# Editing a nanobody against a Massilia DUF6968 protein

The target is a DUF6968 family protein from Massilia.

Target sequence: MTKSPIDNPIAQQHYVLVRPDGSEVAVTAKVGKPYLEEATFWRCPAALDGIDGQYPDICGEGSMQPLGLALRLIRTRLLATIEDGGKLYYPEDRSMAVDAETINVVFAG

Starting nanobody, numbered sequentially along the chain: QVQLQESGGGLVQAGGSLRLSCAASGSTVSDYDTTWYRQAPGKQREWVATMFPDGNIIYASSVEGRFTLSRDNAKNTVYLQMNSLKPEDTAVYYCNLINEHTAYWGQGTQVTVSS

All structures and effects of edits described here are computed predictions, not measurements.

## Candidate 1

Glutamine in place of Phe52, methionine in place of Ile58 and phenylalanine in place of Ile98 are together a large step backward in predicted binding. Originally, the binder's Phe52 and Ile58 in CDR2 meet at target Leu73, while Ile98 in CDR3 rests against target Thr76, Leu79 and Ala80. The candidate has no reliable pose, and no single edit can be blamed. The starting design remains the template, the best so far.

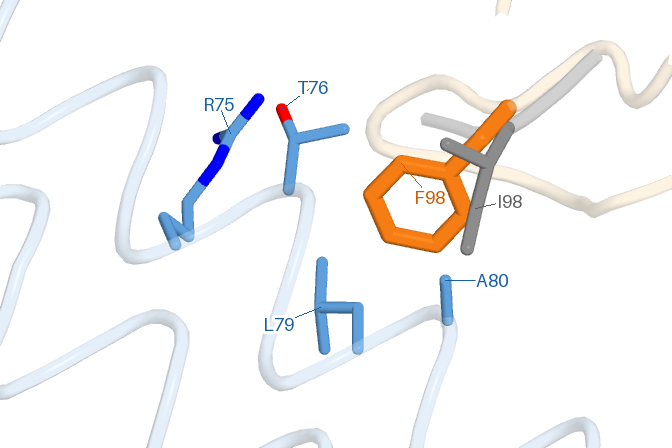
Phenylalanine (orange) in place of Ile98 (gray), overlaid on the earlier pose beside target Arg75, Thr76, Leu79 and Ala80 (blue). Only one of the repeated predictions is pictured each time, with dashes for its possible hydrogen bonds; only those that persist from model to model count as bonds in the text.

## Candidate 2

The binder receives threonine in place of Asp54 and serine in place of Ala103. Predicted binding improves, making this the template. In CDR3, serine's hydroxyl hydrogen-bonds to target Glu83, which alanine only leaned against. In CDR2, Thr54 grazes target Leu69, whereas aspartate had no consistent partner. The hydrogen bond is a plausible contributor, but neither edit is tested alone.

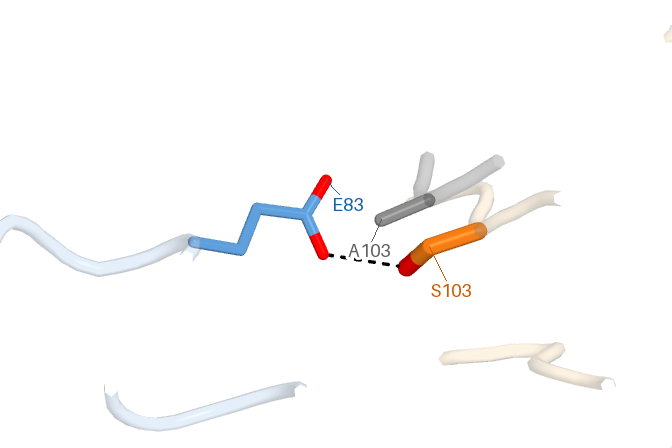
Serine in place of Ala103, beside target Glu83.

## Candidate 3

Given valine in place of Asp33, binding is expected to be greatly diminished. This CDR1 aspartate forms salt bridges with target Arg72 and Arg75 and a hydrogen bond with target Thr76. Valine offers neither charge nor polar atoms, which probably explains why no convincing pose emerges.

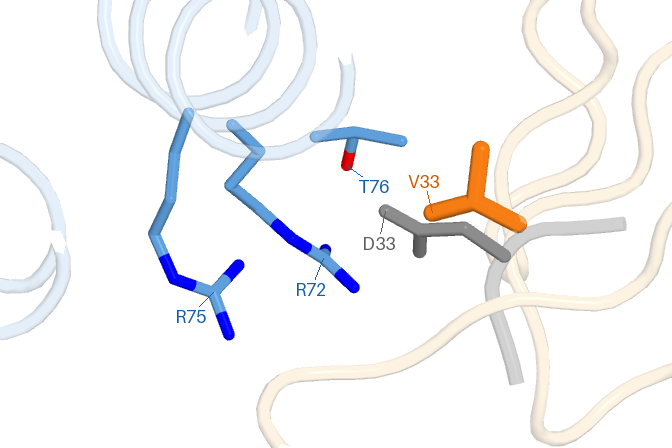
Valine in place of Asp33, beside target Arg72, Arg75 and Thr76.

## Candidate 4

Introduced into CDR2, valine in place of Asn56 impairs predicted binding. Both side chains sit against target Leu69, so the contacts do not explain the loss.

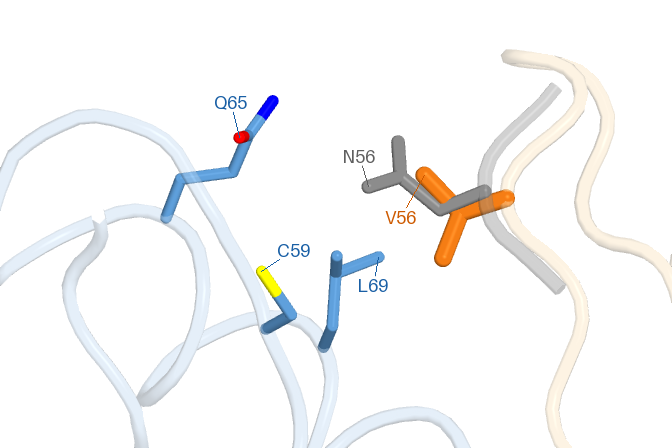
Valine in place of Asn56, with target Cys59, Gln65 and Leu69.

## Candidate 5

In terms of modelled binding, asparagine in place of Asp33 with proline in place of Asn56 is a major setback. Asparagine removes the charge facing target Arg72 and Arg75, while proline constrains the binder's backbone near target Leu69. Either could be why the binder cannot be placed with confidence.

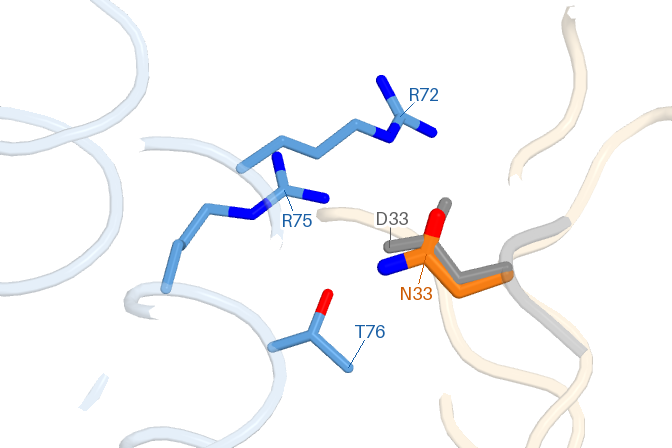
Asparagine in place of Asp33, overlaid on the earlier pose beside target Arg72, Arg75 and Thr76.

## Candidate 6

The edits are asparagine in place of Asp33, arginine in place of Tyr59 and alanine in place of Ser103. Predicted binding is about the same, and the template stays.

The pose, however, is different. Asn33 hydrogen-bonds to the backbone of target Cys59, position 103 trades target Glu83 for Phe41, and position 59 loses its faint contact with target Pro56. This result therefore does not show that asparagine can do aspartate's job in the template's pose.

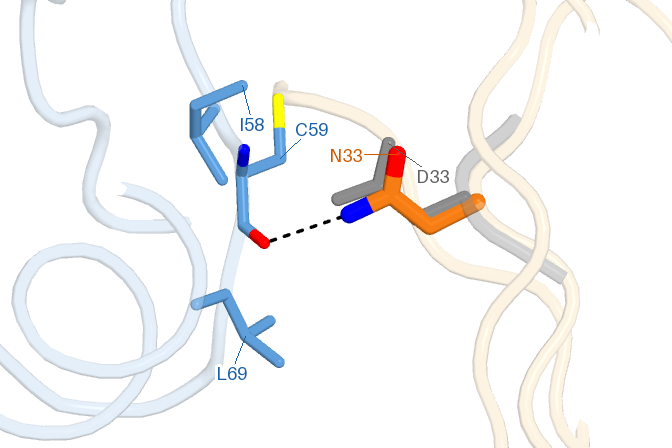
Asparagine in place of Asp33, with the old binder overlaid on the new pose near target Ile58, Cys59 and Leu69.

## Candidate 7

With phenylalanine in place of Asp33, much weaker binding is expected. No dependable pose is found. A bulky, neutral ring is presumably a poor substitute for the carboxylate that engages target Arg72, Arg75 and Thr76.

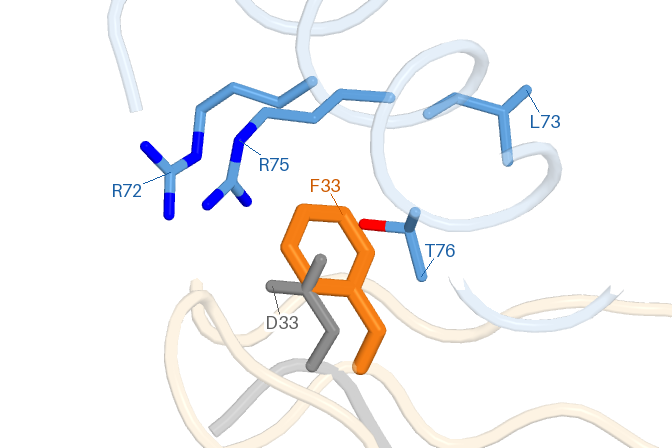
Phenylalanine in place of Asp33, with target Arg72, Leu73, Arg75 and Thr76.

## Candidate 8

In this binder, histidine in place of Ser103 severely impairs predicted binding and leaves the pose uncertain. Histidine can form hydrogen bonds, but its larger ring may be unable to meet target Glu83 as serine's hydroxyl does.

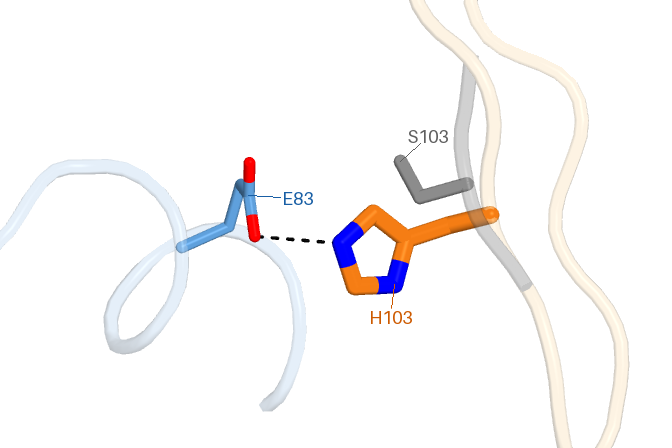
Histidine in place of Ser103, beside target Glu83.

## Candidate 9

For computed binding, tyrosine in place of Ile58 is a long step back from the template. The binder's isoleucine nestles against the target's own Ile58 and Leu73. Tyrosine may be too long or too polar for this hydrophobic patch, though there is no trustworthy pose to check.

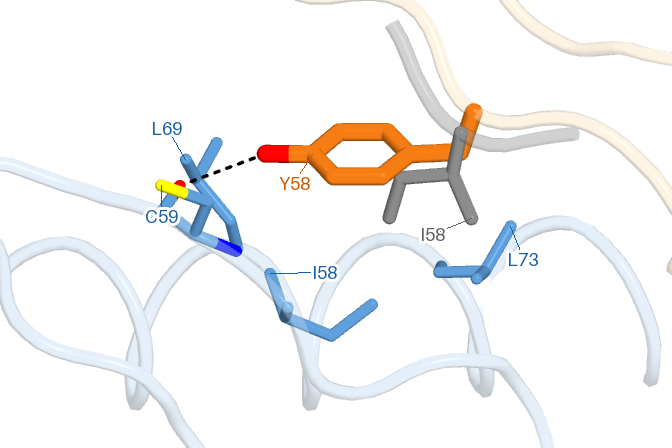
Tyrosine in place of binder Ile58, with target Ile58, Cys59, Leu69 and Leu73.

## Candidate 10

CDR3 is changed by serine in place of Ile98. What follows is better predicted binding, and a new template. Isoleucine lay against target Leu79, whereas serine only brushes target Thr76. Elsewhere, binder Glu64 and Trp105 gain packing against target Pro56 and Glu83, respectively, while binder Asp33 loses its salt bridge to target Arg75. The smaller side chain may let the whole binder settle more comfortably.

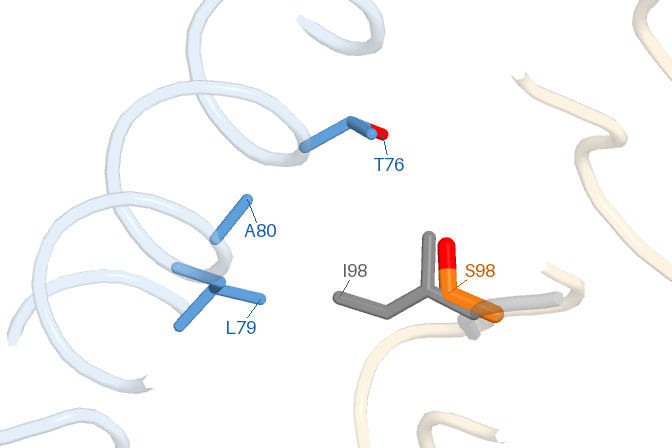
Serine in place of Ile98, with target Thr76, Leu79 and Ala80.

## Candidate 11

Given proline in place of Ser103, expected binding falls sharply. Proline still touches target Glu83, but serine's hydrogen bond to it is gone, as is the one from binder Trp105. Depriving that carboxylate of its donors is a likely cost.

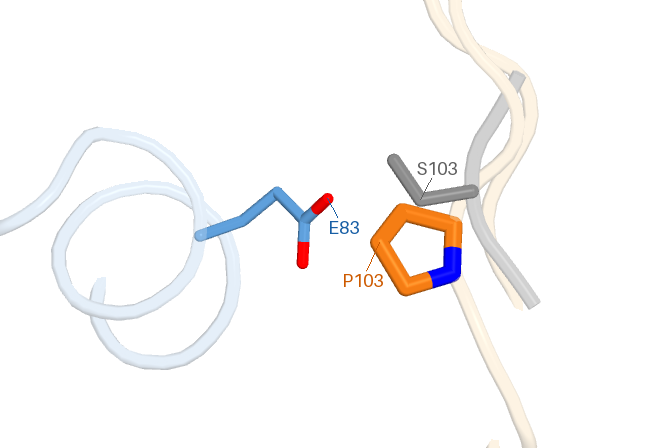
Proline in place of Ser103, beside target Glu83.

## Candidate 12

Introduced into the template, glycine in place of Asp33 greatly weakens predicted binding. Glycine has no side chain to keep the salt bridge with target Arg72 or the hydrogen bond with target Thr76, and no clear pose results. Aspartate seems to matter even without its link to target Arg75.

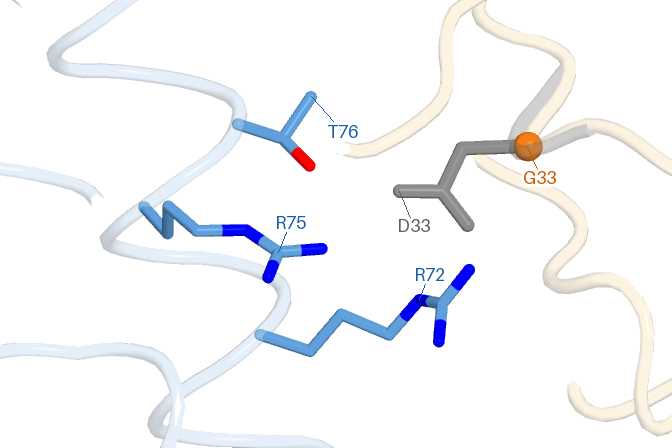
Glycine in place of Asp33, overlaid on the earlier pose beside target Arg72, Arg75 and Thr76.

## Candidate 13

In terms of predicted binding, glycine in place of Asp33 with glutamate in place of Phe52 falls far below the template. The pose is again unresolved. A new acid near target Arg72 does not rescue the missing aspartate, and it removes the ring that covered target Leu69, Arg72 and Leu73.

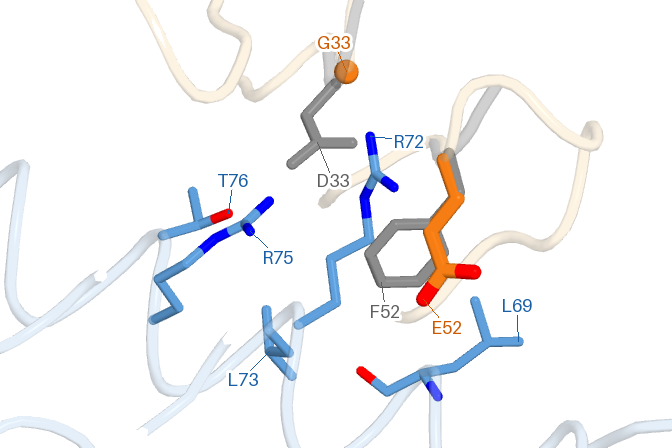
Glutamate in place of Phe52 and glycine in place of Asp33, overlaid on the earlier pose with target Leu69, Arg72, Leu73, Arg75 and Thr76.

## Candidate 14

The template, now carrying Ser98, receives histidine in place of Ser103. A large loss in predicted binding follows. This time a pose is available: histidine lies against target Leu79 and Glu83 but lacks serine's hydrogen bond. The added packing apparently cannot compensate.

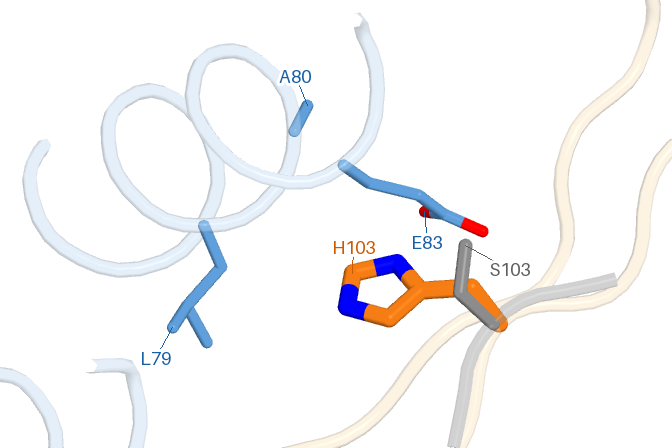
Histidine in place of Ser103, with target Leu79, Ala80 and Glu83.

## Candidate 15

With leucine in place of Glu100, binding is expected to be diminished. This CDR3 glutamate makes a salt bridge with target Arg75 and a backbone hydrogen bond to target Asn104. Leucine merely rests against target Asn104 and Gly109, and binder Asp33 loses its packing against target Arg72. The lost charge pairing probably contributes.

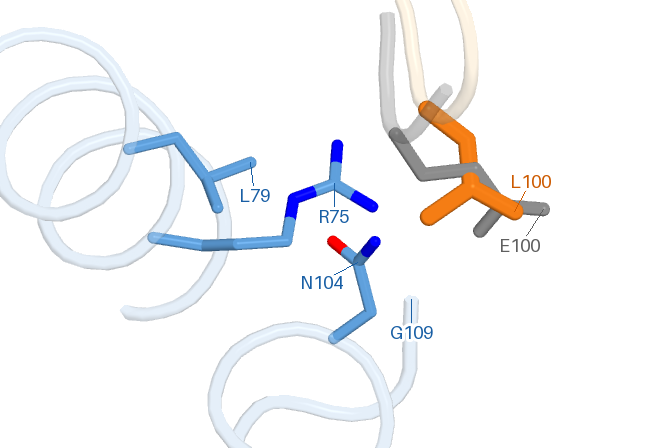
Leucine in place of Glu100, with target Arg75, Leu79, Asn104 and Gly109.

## Candidate 16

Placed in CDR2, tryptophan in place of Phe52 improves predicted binding and joins the template. The larger ring keeps the contacts with target Leu69, Arg72 and Leu73 and also reaches target Ile58. Broader hydrophobic coverage seems to outweigh the contacts lost between binder Pro53 and target Arg72, and between binder Glu64 and target Pro56.

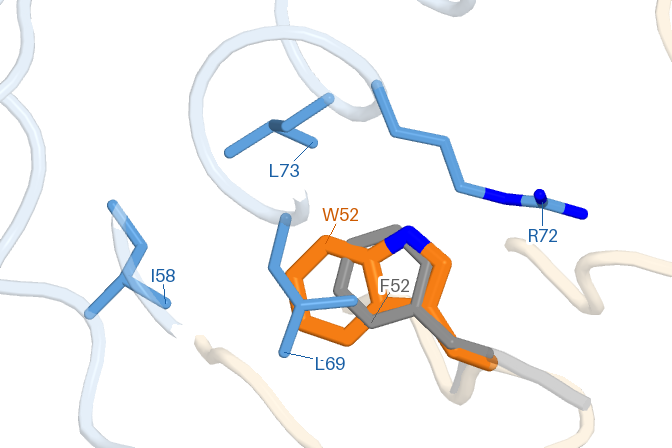
Tryptophan in place of Phe52, with target Ile58, Leu69, Arg72 and Leu73.

## Candidate 17

For modelled binding, alanine in place of Thr28, tryptophan in place of Tyr32 and leucine in place of Tyr59 are together an improvement, and all are kept. CDR1 positions 28 and 32 have no lasting target contact before or after, and position 59 still only skims target Pro56. Binder Glu64 regains its contact with that proline, but the edited residues' contacts do not explain the gain.

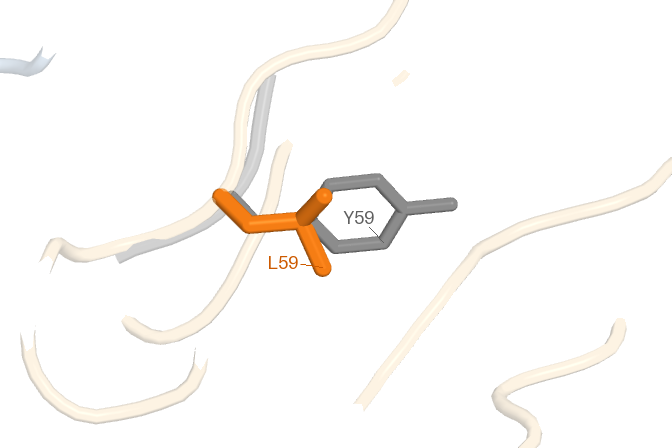
Leucine in place of Tyr59, with no target residue close enough to draw.

## The final design

Candidate 17 is the best overall, with far better predicted binding than the start and a confidently modelled interface. It carries Ala28, Trp32, Trp52, Thr54, Leu59, Ser98 and Ser103.

Final sequence: QVQLQESGGGLVQAGGSLRLSCAASGSAVSDWDTTWYRQAPGKQREWVATMWPTGNIILASSVEGRFTLSRDNAKNTVYLQMNSLKPEDTAVYYCNLSNEHTSYWGQGTQVTVSS

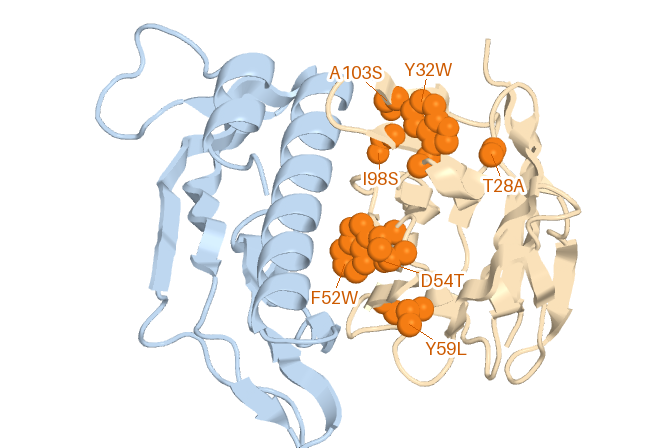
The final complex, with the target pale blue, the binder pale orange and side chains that differ from the start as orange spheres.

## What this target wants

The predictions favor acidic side chains facing the target's helical arginines: Asp33 for target Arg72 and neighboring Thr76, and Glu100 for target Arg75. Over the hydrophobic patch of target Ile58, Leu69 and Leu73, they favor tryptophan at binder position 52 and isoleucine at 58. Binder Asn56 is preferred to valine and, in the final model, hydrogen-bonds to the backbone of target Cys59.

In CDR3, small polar residues fare well: serine at 98, and serine at 103, which joins framework Trp105 in hydrogen-bonding to target Glu83. Framework Tyr37 and Trp47 lie against target Arg77, and Gln44 meets target Arg19, though no candidate tests them.

The predictions argue against removing the charge at binder positions 33 or 100 in this pose, and against valine at 56, tyrosine at 58, and histidine or proline at 103.